Q: What is the target, and where does the binder sit?

A: It is a protein containing the dimerisation domain of translation elongation factor EFTs/EF1B. The binder, a nanobody, covers a site made of helices, strands and loops. All structures and binding effects here are computed, not measured.

Q: The sequences, numbered sequentially rather than by an antibody scheme, are as follows.

Target: MHKVIHTYTHPGGQVGVMVEASCETDFAGRTDVFGTFVHDVALQVAAMAPESVEKLMAQDYVKDGSRTIAGLLAAVKEELKEDCAITRFVRWYTVEETKV

Starting nanobody: QVQLVESGGGLVQAGGSLRLSCAASGSVSSINTVGWYRQAPGKQRELVAVITIFGSTEYADSVEGRSTISSDNAKNTVYLQLSSLKPEDTAVYYCNAVMFDRDDPDPLDFYWGQGTQVTVSS

A model of the two together, with the target as the first chain:
């Protein structure tokens, strides 16, 4: 079991996300396929603020509403031929006015 | 640039209902999601509900079954219908827009409205 942590901070500094993901091997964890997926999950969490991994998996992907996050994960697992998962995440945000 | 204007807040008795509106103007074609948040005195601002450009919705557990988020894309307006209101729903309610720049790999931007006060009397 190999685990990675990926972070995303909104360019304006108002939202930050940390996502933990897993796969079976270190090789899978180093692939562009896996890395891109985990980054897209971080963007999804930043945008949609899911309350749990279960809710996150059921969400429509913000970049393509014809696919769910679970569907994206399934495609990654099929390509890598490994079991992969999002295990946990946190989302922090601060309040800043969009003006001044 | 996007501006968001909330309306529909006010004083309501417990058990009552309100419909909040969030009207967007400016570069509205870039909006990907609209969310409603609320902040009670001394508490952190929390998500209430969110709707995507594709019509998908999510609700916080605290309001599930008592709220409905919907959009009228012709009016660039998102509504939050609150029912069975409780005193703990008293807060300033803020509209939030999440923007996606299709040409940037990390393109989220966030805009907030000024907020509308909802006060639920006991």

Is the CDR3 mutation D109F predicted to improve on this parent sequence?

A: No, it is roughly equal. Asp109 hydrogen-bonds to target His10, which Phe109 only grazes, so that bond seems dispensable.

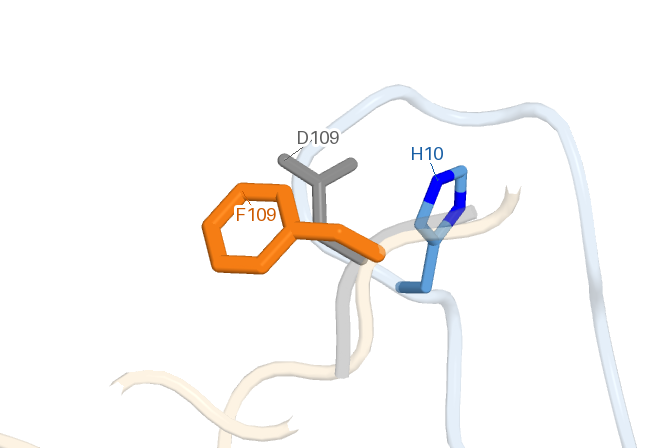
D109F beside target His10, with the old side chain gray, the new one orange and target residues blue. The close-ups each come from a single predicted structure, whose polar contacts are dashed; the discussion ignores those that don't recur across predictions.

Q: Should I expect S56N, F100N and D106N together to boost binding?

A: No, expect a steep decline. In the parent sequence, Ser56 hydrogen-bonds to target Asp60, Phe100 rests against target Val62 and Lys63, and Asp106 against target Tyr8. The mutant cannot be placed reliably, so the cause is unclear.

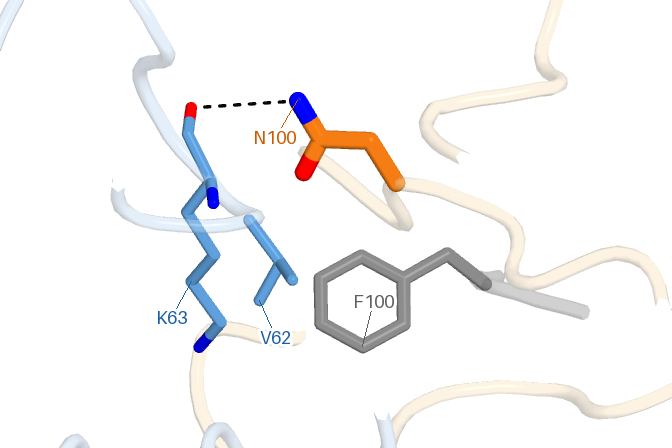
F100N with target Val62 and Lys63.

Q: Does P107D in CDR3 destabilize the association?

A: No, it is predicted to become more stable. Pro107 has no lasting contact, whereas Asp107 hydrogen-bonds to target Tyr8 and lies against it and Pro11. The neighboring binder backbone gains bonds to target His39 and Lys63, suggesting a better-seated loop, though backbone bonds elsewhere are lost. This mutant becomes the parent sequence.

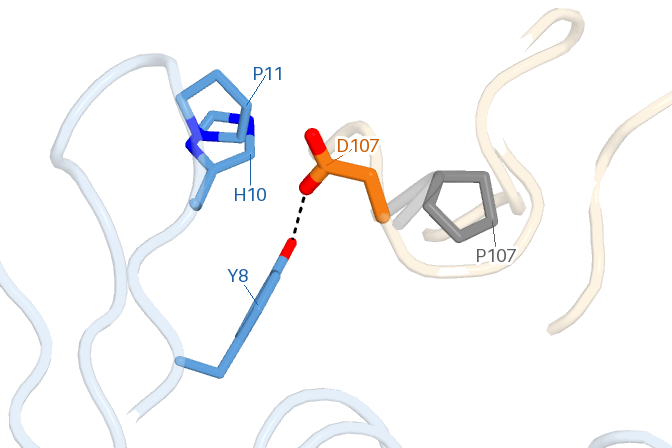
P107D with target Tyr8, His10 and Pro11.

Q: Should the combination N32F, E58S and D106Y be avoided?

A: Yes, predicted binding drops sharply. In CDR1, Phe32 trades a hydrogen bond to target Val62's backbone for nonpolar contact. In CDR2, Ser58 hardly reaches target Met48 and Gln59, which Glu58 lies against. Tyr106 keeps target His39 but loses the salt bridge to target Lys63. Their effects cannot be separated.

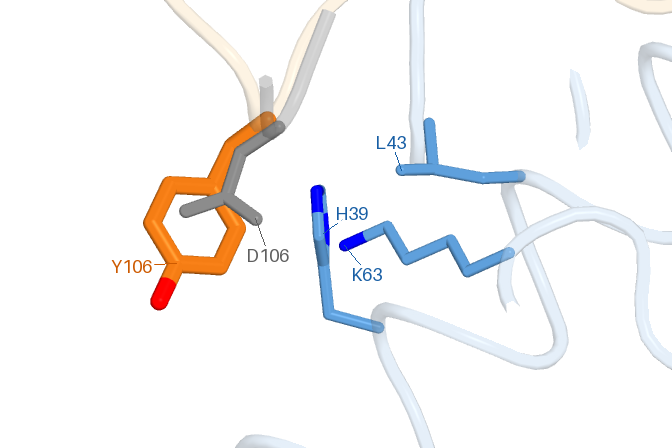
D106Y with target His39, Leu43 and Lys63.

Q: Should I worry that D109E might wreck binding?

A: No, it is predicted to leave binding about the same. In this parent sequence, either acid merely brushes target His10.

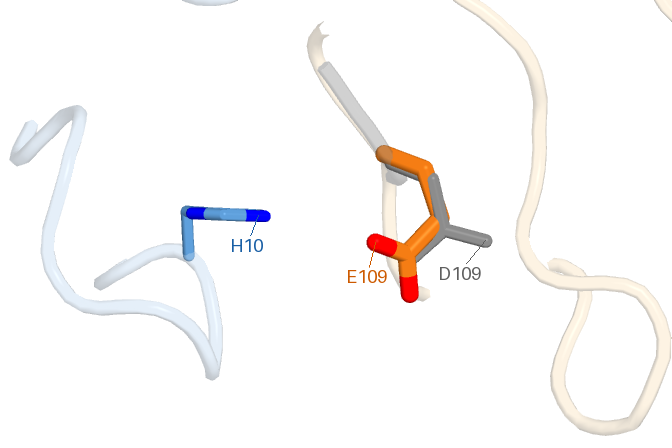
D109E beside target His10.

Q: Is the mutant with T52N, D106E and D109N predicted to be an improvement?

A: No, a step backward. Asn52 in CDR2 loses Thr52's close fit against target Met48. Glu106 keeps the salt bridge and adds a hydrogen bond to target His39, while Asn109 stays peripheral. Looser packing on the methionine is a plausible but unisolated cause.

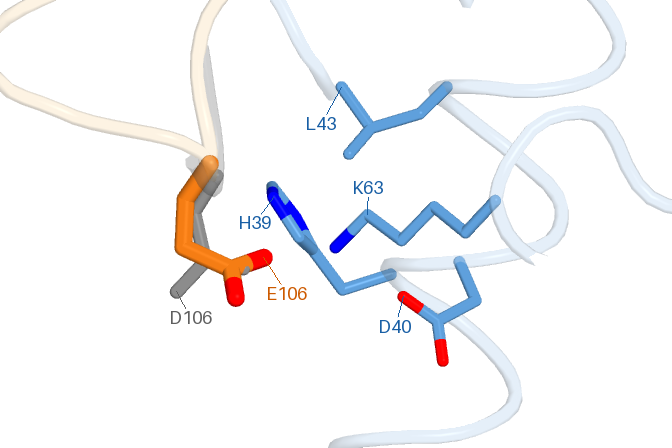
D106E with target His39, Asp40, Leu43 and Lys63.

Q: Should I expect a boost from V50Y, S56R and F110L?

A: No, expect a large decline. In CDR2, Tyr50 adds a hydrogen bond to target Gln59, and Arg56 forms a salt bridge with target Asp60. But Leu110 in CDR3 keeps only target His10, losing Phe110's contacts with Val15 and Ala46, and framework Tyr37 loses its bond to target Arg91. The new polar contacts apparently cannot compensate.

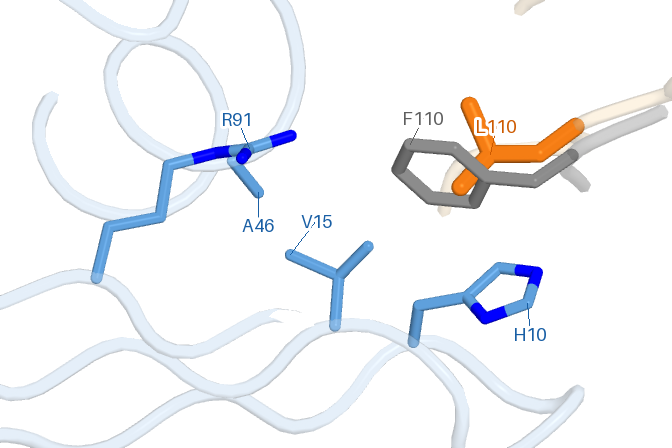
F110L with target His10, Val15, Ala46 and Arg91.

Q: Does D106L make the association less stable?

A: Yes, it is predicted to. Leu106 keeps the backbone bond and packing with target His39 but loses the Lys63 salt bridge, and framework Trp112 leaves target Tyr93. Whether either loss is responsible is uncertain.

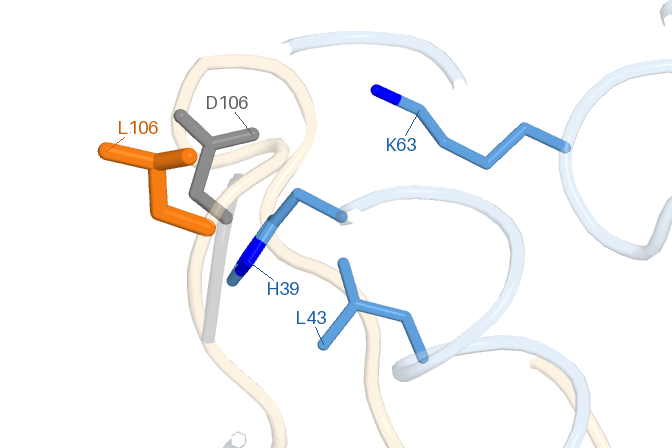
D106L with target His39, Leu43 and Lys63.

Q: Should L108W be avoided?

A: Yes, predicted binding falls steeply. Leu108 nestles against target Tyr8 and Leu43, its backbone bonding to Tyr8 and His10. The mutant has no trustworthy placement, perhaps because tryptophan is too bulky here.

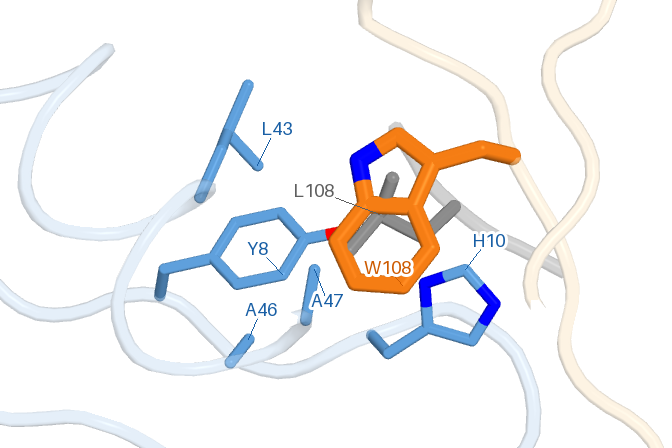
L108W with target Tyr8, His10, Leu43, Ala46 and Ala47.

Q: Is F100L a risk to binding?

A: Yes, binding is predicted to worsen. Phe100 in CDR3 spans target Val62 and Lys63, whereas Leu100 reaches only Lys63. The broad ring probably covers this loop better.

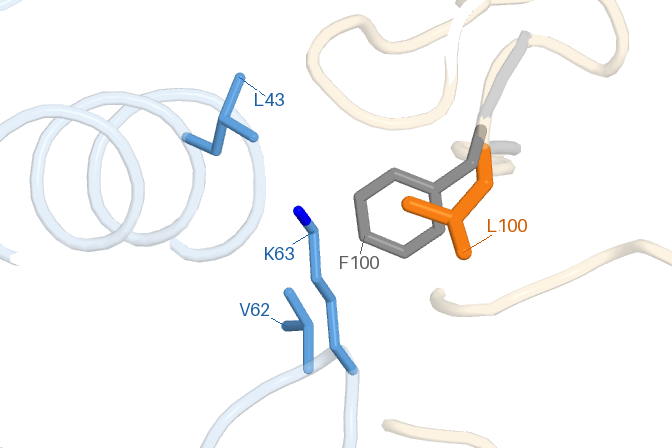
F100L with target Leu43, Val62 and Lys63.

Q: Is V50L predicted to beat the parent sequence?

A: No, they are about level. Both side chains sit against target Met48, so slightly more hydrophobic bulk seems tolerated.

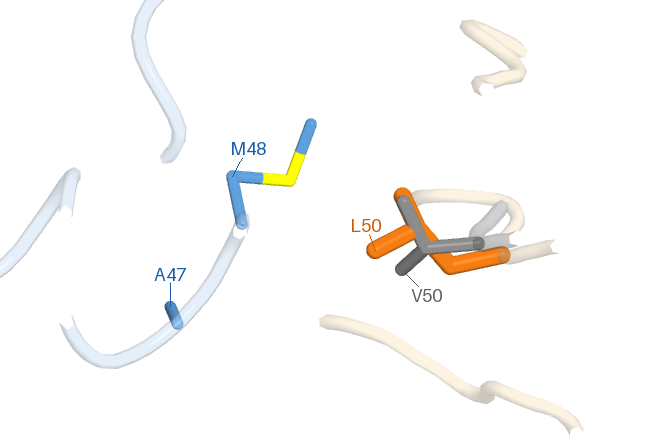
V50L with target Ala47 and Met48.

Q: Should I expect E58D to strengthen binding?

A: Yes, a gain is predicted. Glu58 lies against target Met48 and Gln59, while the shorter Asp58 hydrogen-bonds to Gln59, probably because its carboxylate is better placed. Binder Asp61 regains a backbone bond to target Glu51, and binder Glu64 forms a salt bridge with target Lys55. This is the new parent sequence.

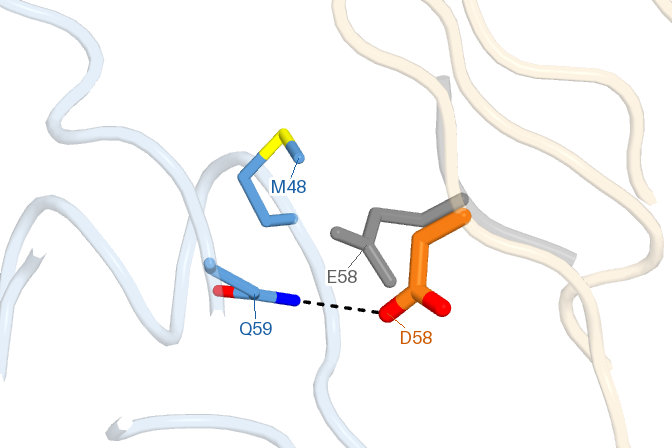
E58D with target Met48 and Gln59.

Q: Does D106N alone weaken the association?

A: No, predicted stability is about the same. Asn106 keeps the contacts with target His39. It gives up both the salt bridge to target Lys63 and the like charge near target Asp40, which may offset each other.

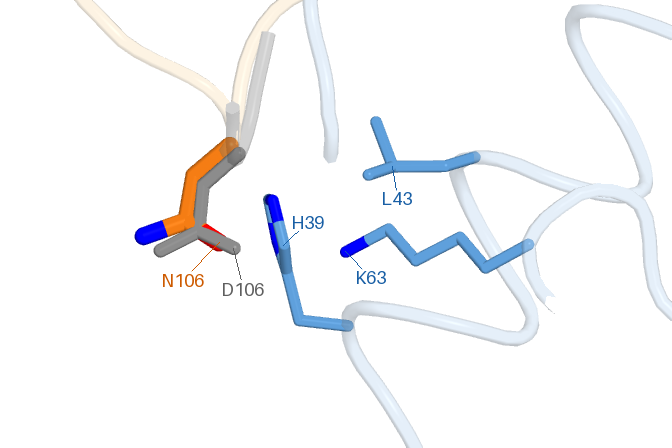
D106N with target His39, Leu43 and Lys63.

Q: Should T33V, I53K and D106N together be avoided?

A: No, they boost predicted binding, and all three are carried forward. Thr33 in CDR1 only skims the target, while Val33, with a methyl replacing the hydroxyl, fits against target Met48 and Val62. Position 53 in CDR2 makes no consistent contact either way, and Asn106 still holds target His39. Since D106N alone is neutral, Val33 is the likeliest contributor, though Lys53 cannot be excluded.

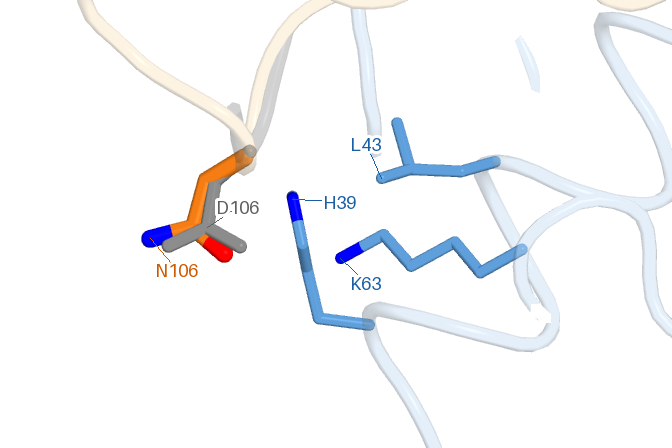
D106N in the triple mutant, with target His39, Leu43 and Lys63.

Q: Should I worry about T52Y?

A: Yes, binding is predicted to worsen greatly. Tyr52 keeps target Met48, reaches Asp60 and Val62, and bonds to Asp60's backbone. However, binder Phe54 loses target Lys63 and Asp64, and binder Tyr37 loses target Arg91. The large ring may push its neighbors out of position.

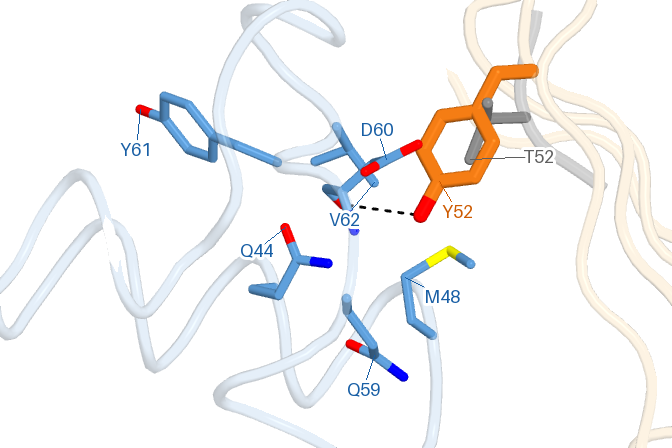
T52Y with target Met48, Gln59, Asp60 and Val62.

Q: Is V33I predicted to be an improvement?

A: No, a step backward. Ile33 keeps target Met48 and Val62 and adds Ala47. The contacts don't explain the decline, though crowding is possible.

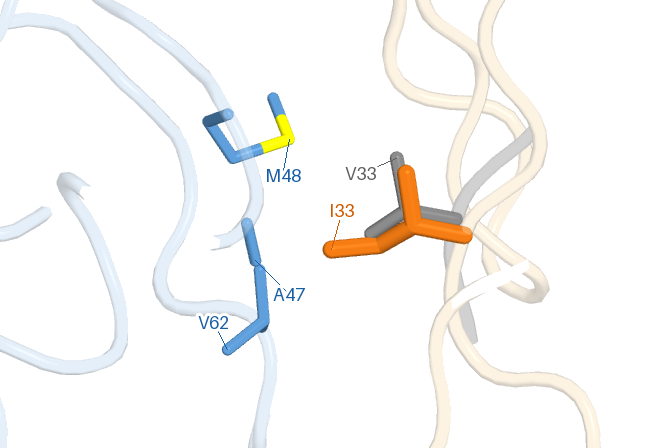
V33I with target Ala47, Met48 and Val62.

Q: Should I expect N106L to boost binding?

A: No, expect little change, so Asn106 stays. Both residues lie against target His39 and bond to it through the backbone. Leucine fares worse than aspartate in the earlier parent sequence, so its effect may depend on context.

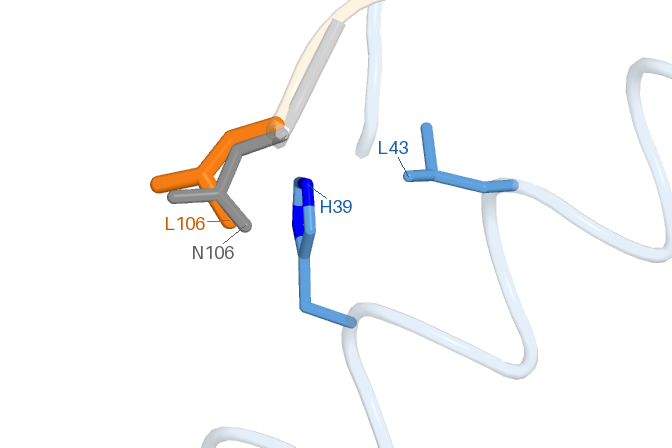
N106L with target His39 and Leu43.

Q: Which design is best overall?

A: The one carrying T33V, I53K, E58D, D106N and P107D. It is predicted to bind far better than the start, with a confidently modelled interface.

Final nanobody: QVQLVESGGGLVQAGGSLRLSCAASGSVSSINVVGWYRQAPGKQRELVAVITKFGSTDYADSVEGRSTISSDNAKNTVYLQLSSLKPEDTAVYYCNAVMFDRDDPNDLDFYWGQGTQVTVSS

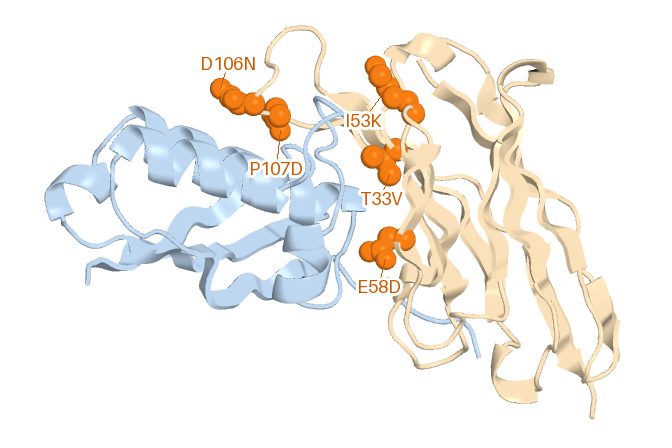
The final complex, with the target pale blue, the binder pale orange and side chains that differ from the start as orange spheres.

Q: What does this target want from a binder?

A: The predictions favor compact side chains around target Met48: valine at binder position 33, valine or leucine at 50, and threonine at 52. They favor keeping Phe54 and Phe100 on the target's Val62 to Gly65 loop, Leu108 against target Tyr8 and Leu43, and Phe110 against target His10, Val15 and Ala46.

Short polar residues suit the hydrogen-bonding positions: Asp58 for target Gln59, Asp107 for target Tyr8, and Ser56 for target Asp60. Framework Tyr37 and Arg45 hold target Arg91 and Tyr93. Position 109 is tolerant, and 106 needs no charge.

The predictions disfavor tryptophan at 108, tyrosine at 52, isoleucine at 33 and leucine at 100. Extra contacts from a larger side chain do not reliably improve predicted binding.